# Mutating a nanobody against molybdopterin synthase

The target is the catalytic subunit of bacterial molybdopterin synthase, an enzyme of molybdenum cofactor biosynthesis.

Target sequence: MFEIVNQKINTDAVIESVATPEAGAISTFIGVTRNFTGDLDVDYLNYEAYDDMAIKMMQKIGDMALEKYDIRKISIVHRIGKVKIKEASVVIAVSSSHRKPAIEACHYAIDTLKELVPIWKKEFLASGEQKWIANRSEVH

Starting nanobody: DVQLQESGGGLVQAGGSLRLSCAASGSSSSLFMQGWWRQAPGKEREFVARIFLNGRTALADSVKGRFTISIDSAENTLALQMNRLKPEDTAVYYCFAFDAEFYWGQGTQVTVSS

Predicted structure:
């Protein structure tokens, strides 16, 4: 499952999509919106994506994770549009026979996604100001 | 298939500069994303920088403020300007690109001596 969605992510569905009888472990990463960035109070985020290319890149990240790690399945879902405080912007789930490959592949996938995938966020501050995250300065 | 060829690697003193270039050839008409990875001996491959066709860039924290990624529109080549080089920047530098598949170059050695 590799999707861009414009509404609240169904986290349980993402986890279920990687469940198999052979998998003894599922690792997850959930990226959520904090109410601050540095010293600034954040009201919400707006995510933008180059949707078709972002999906293709997420699929290829999944393929690379499957080649590099001894894992069964991987799913990546990223939300675009307005994301409120405490809501998830991204969910990654990885299944494997044992916990270590699942954890390592999940870490690899989120880092690679943040480095390569054309998804951007804009912070809307509690002050009413809007700020594009120069988040490439904060590469995740 | 897209073919990528790096150039500009070499030996440089700490504090010095190098400019890497990557030329793309083959059947692909446009590259959506281009970038640089590096790998030091005995270490995992490390992300350095990437640039999208729309000009948006990202750099690794370890090189931010020292390296600049760009596309030379006159030559249609990817460039990495590396300033204030440190011994820890010593690695093989690979260019990569994406349009529907990932493509990788053969790598160029950069060695920074103290």
């Amino acid at each position: 499952m590799f999707e861009i969605v414009n509404q609240k992510i169904n986290t349980d569905a993402v986890i279920e999509s990687v469940a198999t009888p052979e998998a003894g472990a599922i690792s997850t990463f959930i990226g959520v919106t904090r109410n601050f960035t540095g010293d600034l109070d954040v009201d919400y985020l707006n995510y933008e994506a180059y949707d078709d290319m972002a999906i293709k890149m997420m699929q290829k990240i999944g393929d690379m994770a499957l080649e590099k790690y001894d894992i069964r399945k991987i799913s990546i879902v990223h939300r675009i549009g307005k994301v409120k405080i405490k809501e998830a912007s991204v969910v990654i789930a990885v299944s494997s026979s044992h916990r270590k490959p699942a954890i390592e592949a999940c870490h690899y996938a989120i880092d690679t996604l943040k480095e390569l995938v054309p998804i951007w966020k804009k912070e809307f501050l509690a002050s009413g100001e809007q700020k594009w995250i120069a988040n490439r300065s904060e590469v995740h | 298939d897209v073919q990528l060829q790096e150039s500009g690697g070499g030996l440089v003193q700490a504090g010095g500069s190098l400019r890497l270039s990557c030329a793309a050839s083959g059947s692909s008409s446009s590259l959506f994303m281009q970038g640089w990875w590096r790998q030091a001996p005995g270490k995992e491959r490390e992300f350095v920088a990437r640039i999208f066709l729309n000009g948006r860039t990202a750099l690794a924290d370890s090189v931010k403020g020292r390296f600049t990624i760009s596309i030379d529109s006159a030559e249609n080549t990817l460039a990495l300007q590396m300033n204030r080089l440190k011994p820890e920047d010593t690695a093989v530098y690979y260019c990569f690109a994406f349009d529907a598949e990932f493509y990788w170059g053969q790598g160029t050695q950069v060695t920074v001596s103290s």

The site combines a helical face (M53, K56, M57, K60, I61, M64) with a stretch running from E115 and L116 through P118 to W120. Y50 and R136 flank it. Numbering is sequential along each chain, not by an antibody scheme.

Every structure and outcome here comes from computation, and no affinity has been measured. Each design is compared with the reference, the best binder so far, beginning with the starting nanobody.

## F98->M + E101->D

In the binder's CDR3, F98 lies against target M53, K56, M57 and K60, while E101 forms a salt bridge with K60. For this variant, we'd expect binding to be far weaker than the reference's. No reliable pose emerges. Losing a broad ring on the helix may be costly, though the shortened acid could contribute.

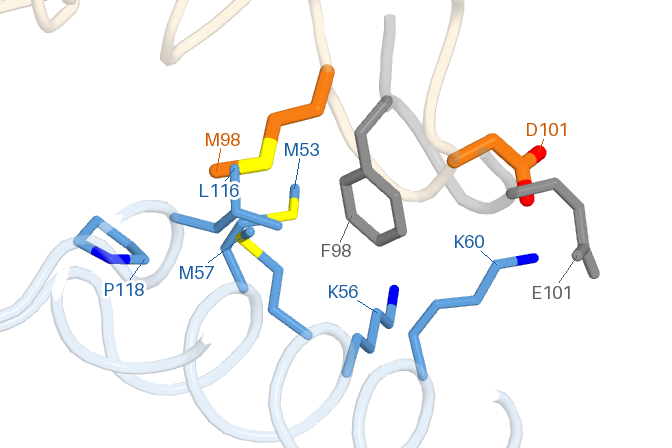
F98->M + E101->D near target M53, K56, M57 and K60, with old side chains gray, new ones orange and target residues blue. These views use one predicted model apiece and draw its polar contacts as dashes; the text follows the consensus of the predictions, so the two can differ.

## M33->I + R56->E

M33 in CDR1 contacts target M57 and L116, and R56 in CDR2 rests on target W120. Compared with the reference, the pair is predicted to reduce affinity, and its placement is uncertain. Branching at 33 might fit poorly, or glutamate might suit the tryptophan ring less than arginine does.

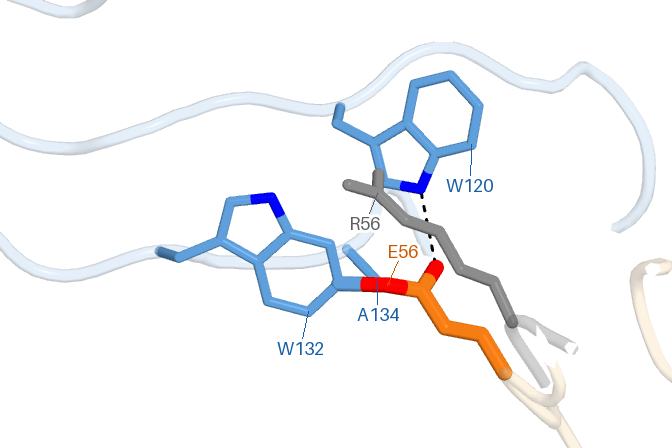
R56->E beside target W120, W132 and A134.

## A58->Q

A58 in CDR2 only grazes target R136. Predicted binding after this mutation is better than the reference's, so Q58 is carried forward.

The glutamine hydrogen-bonds to the R136 backbone and lies against R136 and S137, probably because it has the reach and polar tip that alanine lacks. In the binder's framework, W37 now meets target E115 and L116, and R45 pairs with E115. Meanwhile binder F32 loses target Y50, M57 and P118, so the benefit may involve a wider resettling.

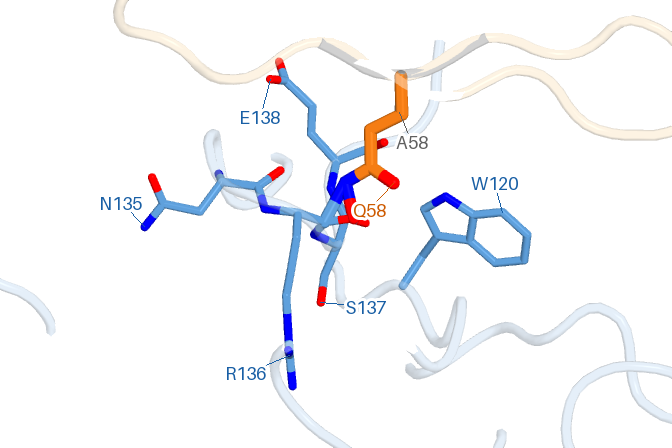
A58->Q with target W120, N135, R136, S137 and E138.

## L59->M + E101->R

L59 in CDR2 brushes target E138, and E101 both leans on and pairs with target K60. In the model, this variant associates far less readily than the reference and finds no dependable pose. The charge reversal is the likelier cause, since it puts a cation opposite a lysine, but it is not tested alone.

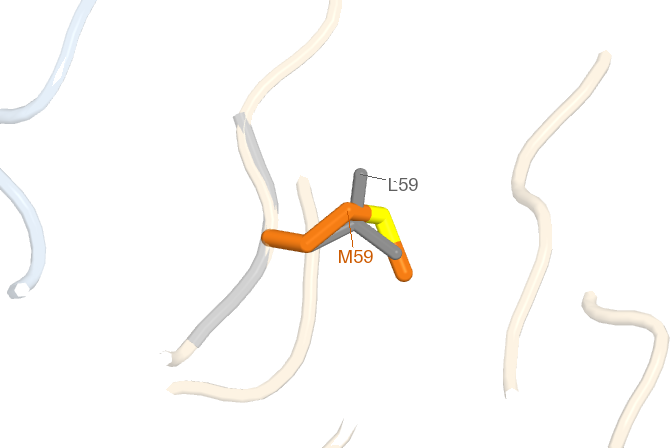
Close-up of L59->M on the binder.

## A100->Q

A100 in CDR3 makes only glancing contact with target K60. The prediction marks this mutation as affinity-reducing. Glutamine engages K60 no better, and binder Q58 loses its contact with target S137. These small differences do not clearly explain the result.

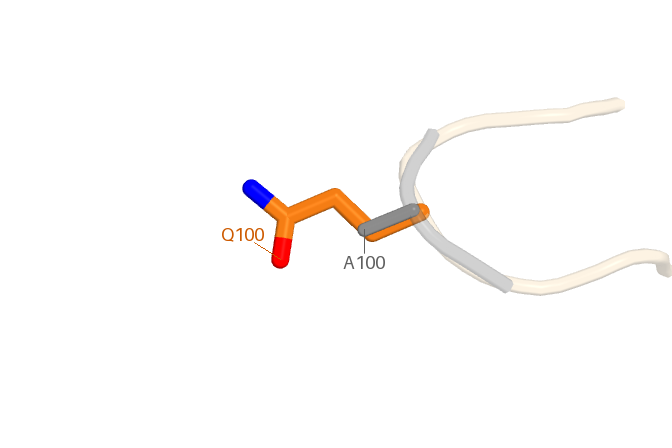
Close-up of A100->Q on the binder.

## F96->Y + F102->W

Both rings belong to CDR3: F96 touches target M57 and L116, and F102 spans M57, K60, I61, M64 and L116. With both enlarged, predicted binding drops sharply, and the complex cannot be placed with confidence. This largely hydrophobic patch may have no room for a bigger ring, or no partner for an added polar group.

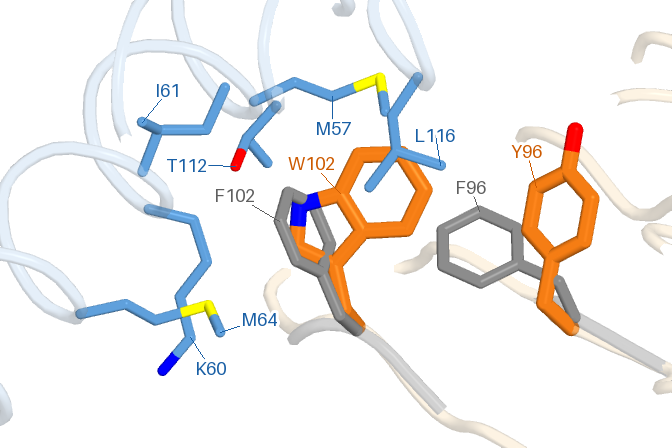
F102->W + F96->Y with target M57, K60, I61, M64, T112 and L116.

## R50->L + A100->L

R50 in CDR2 hydrogen-bonds to the backbone of target L116 and lies against P118, while A100 skims target K60. We'd expect this variant to bind much more weakly than the reference. Its pose is unresolved. Leucine cannot supply arginine's hydrogen bond, a plausible cost, although added bulk at 100 may also hurt.

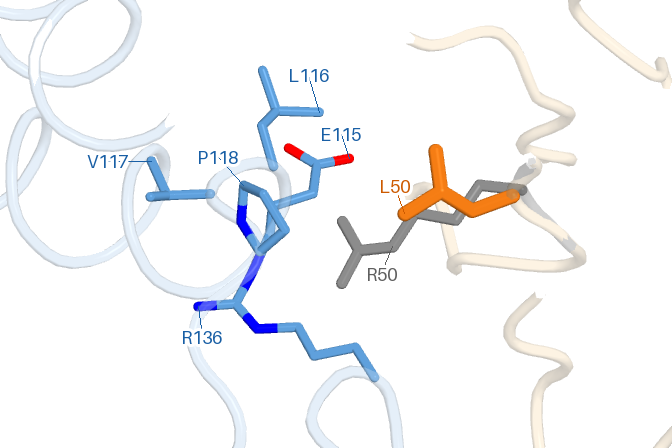
R50->L facing target E115, L116, V117, P118 and R136.

## M33->V + F52->L

M33 contacts target M57, and F52 in CDR2 covers target M53, P118 and W120. These mutations are predicted to reduce affinity greatly, leaving no trustworthy pose. Both stay hydrophobic but shrink, which suggests that reach and shape matter in at least one of these places.

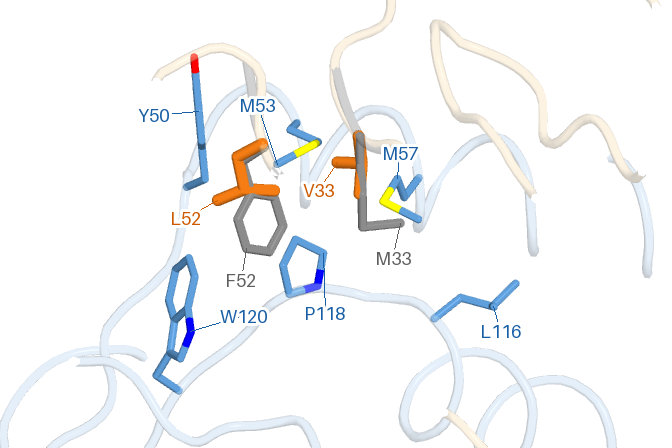
F52->L + M33->V with target Y50, M53, M57, L116, P118 and W120.

## F32->L + R50->K

F32 in CDR1 now touches just target M53, while R50 holds the L116 backbone and contacts P118. Modelled binding after this pair is far worse than the reference's, with no settled pose. Lysine keeps the charge but lacks the reach and flat hydrogen-bonding group of arginine. That may be the problem, though L32 is not excluded.

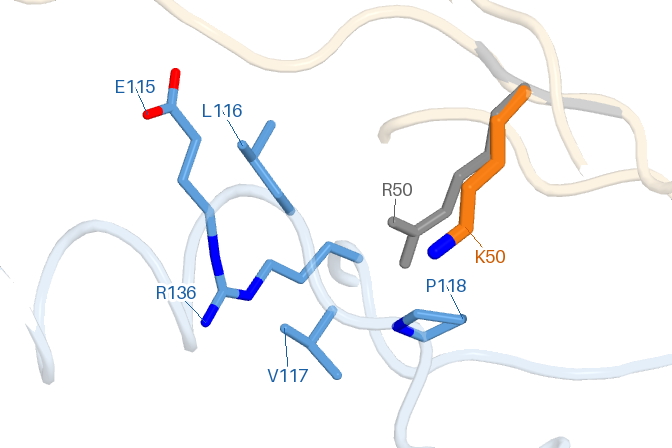
R50->K facing target E115, L116, V117, P118 and R136.

## N54->D

N54 in CDR2 sits at the edge of contact with target Y50. The variant is computed to associate less readily than the reference. Yet the aspartate hydrogen-bonds to Y50 and nestles against it, while binder Q58 lets go of target S137. The local contacts look improved, so they do not account for the decline.

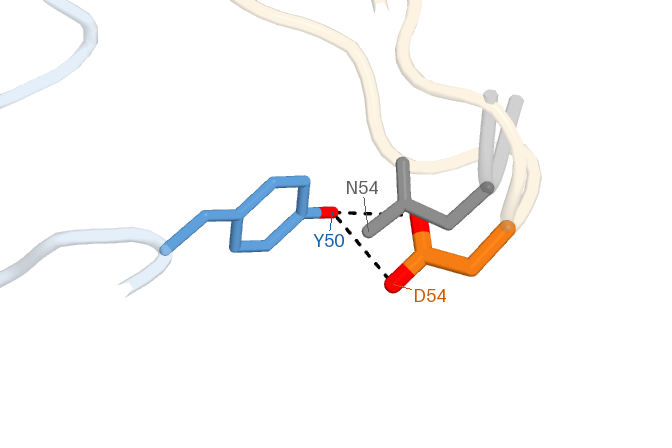
N54->D beside target Y50.

## F32->Q + F98->W

F32 rests on target M53, and F98 on target M53, K56 and M57. The prediction classes this pair as affinity-enhancing, and it becomes the reference.

W98 keeps those contacts and extends to K60, whereas Q32 hardly meets M53. A broader ring plausibly suits the methionines and aliphatic lysine stems, though neither mutation is isolated. Binder Q58 loses target S137 here too, so that loss alone is a poor explanation for the earlier declines.

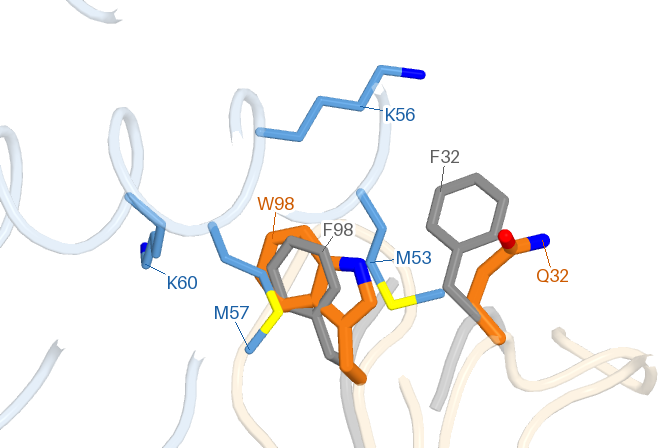
F98->W + F32->Q against target M53, K56, M57 and K60.

## N54->D + E101->D

In the current reference, N54 hydrogen-bonds to target Y50, and E101 forms its salt bridge with target K60. With this pair, predicted binding goes up, and both aspartates are kept.

D54 retains the hydrogen bond and adds close packing with Y50, which binder R56 now contacts too. D101 keeps the salt bridge and also lies against K60, perhaps a snugger fit for the shorter acid. N54->D alone was unfavorable earlier, so the gain may come from D101, from the combination or from the new background.

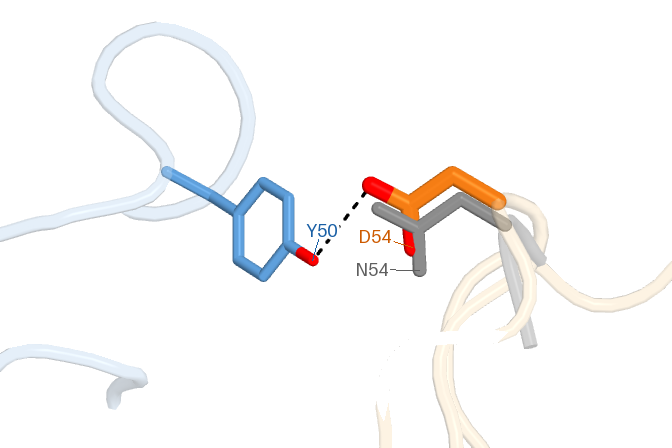
N54->D next to target Y50.

## F96->H + F102->L

F96 contacts target L116, and F102 covers target M57, K60, I61, M64 and L116. Here we'd expect weaker binding than the reference's. The pose shifts, H96 scarcely reaches L116, and L102 keeps K60, M64 and L116 but gives up M57 and I61. Thinner coverage of the hydrophobic patch is a likely reason.

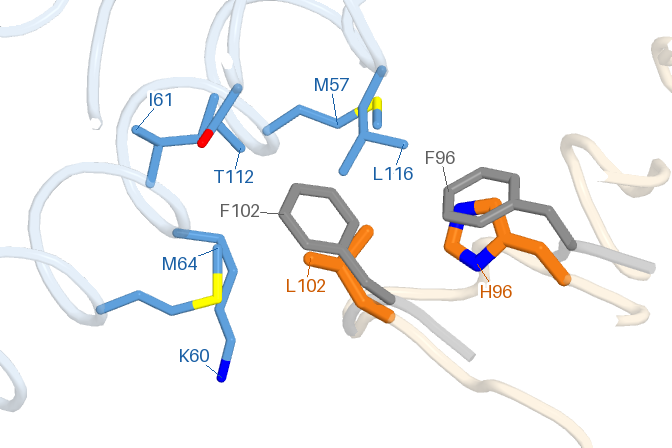
F102->L + F96->H with target M57, K60, I61, M64, T112 and L116.

## F52->Y + F96->M

F52 lies against target Y50, M53 and P118, and F96 against target L116. This pair is predicted to leave affinity about unchanged, so the reference stays. Y52 keeps Y50 and P118 but loses M53, M96 makes no persistent target contact, and binder F102 loses target I61. Unless the mutations offset each other, 52 tolerates a hydroxyl and the ring at 96 is dispensable.

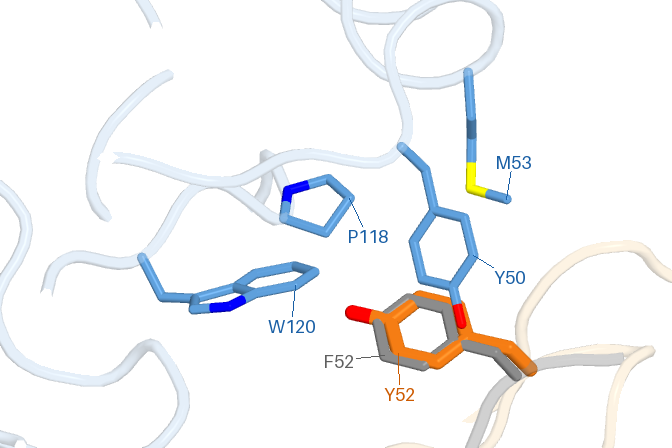
F52->Y among target Y50, M53, P118 and W120.

## R50->Y + W98->I

R50 engages the target's L116 backbone and P118, while W98 covers target M53, K56, M57 and K60. Predicted binding after these mutations is much worse than the reference's, and no convincing pose is found. Tyrosine probably cannot reproduce arginine's geometry, and isoleucine offers far less surface than tryptophan. Either could explain the result.

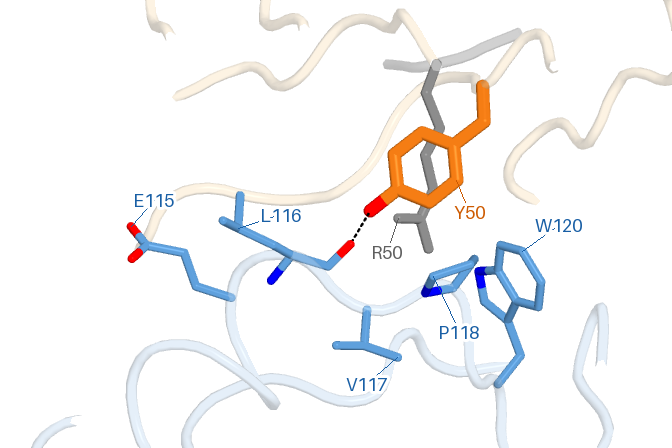
R50->Y facing target E115, L116, V117, P118 and W120.

## D54->L + F96->H

D54 hydrogen-bonds to and presses against target Y50, and F96 touches target L116. The variant is expected to associate far less readily than the reference, and its pose is undetermined. Leucine forfeits the hydrogen bond, while histidine brings polarity next to a hydrophobic residue. H96 appeared earlier with a milder decline, which casts some suspicion on L54, though the partner mutations differ.

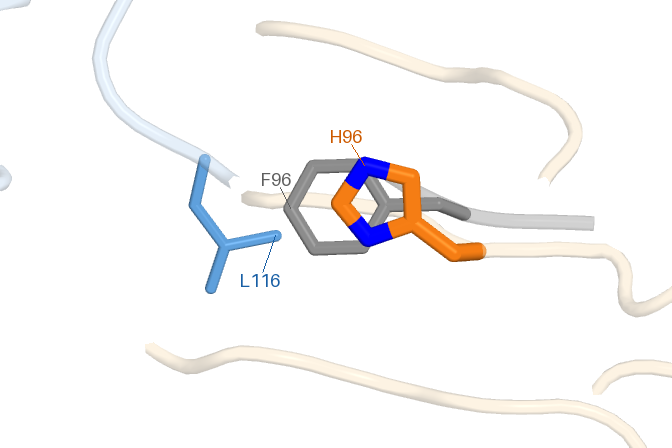
F96->H beside target L116.

## What this target wants

The best design carries F32->Q + N54->D + A58->Q + F98->W + E101->D. It has a confidently modelled interface and is predicted to bind far better than the starting nanobody.

Final sequence: DVQLQESGGGLVQAGGSLRLSCAASGSSSSLQMQGWWRQAPGKEREFVARIFLDGRTQLADSVKGRFTISIDSAENTLALQMNRLKPEDTAVYYCFAWDADFYWGQGTQVTVSS

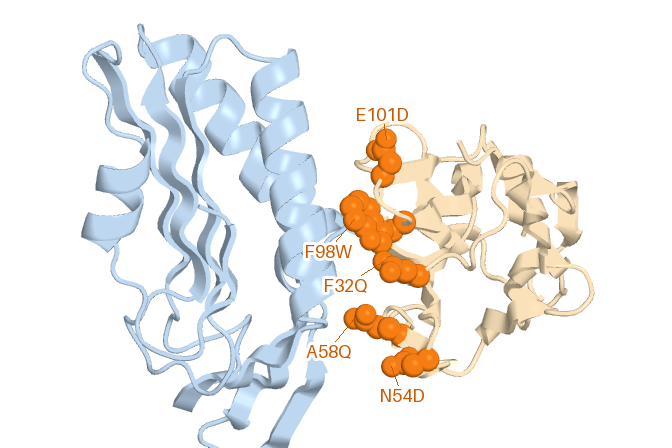
The whole final complex, with the target pale blue, the binder pale orange and side chains that differ from the start as orange spheres.

On the helical face, the predictions favor broad aromatic coverage: binder W98 across target M53, K56, M57 and K60, and F102 across M57, I61, M64 and L116. Binder M33 adds contact with M57, and an acid at 101 pairs with K60.

Along the neighboring stretch, they favor arginine at binder 50 for the L116 backbone and an aromatic at 52 over P118. Binder D54 and R56 hydrogen-bond to target Y50. The framework matters in the model too: W37 and W104 meet target L116, R45 pairs with E115, and F47 rests on R136. Glutamine at 58 helped when introduced, although its direct contacts are not evident in the final interface.

The predictions discourage replacing binder R50, shrinking 33, 52, 98 or 102, enlarging 96 and 102 together, lengthening 100, making 54 hydrophobic and placing a positive charge opposite target K60. Most of these warnings rest on paired mutations, so the blame on any single position remains an inference.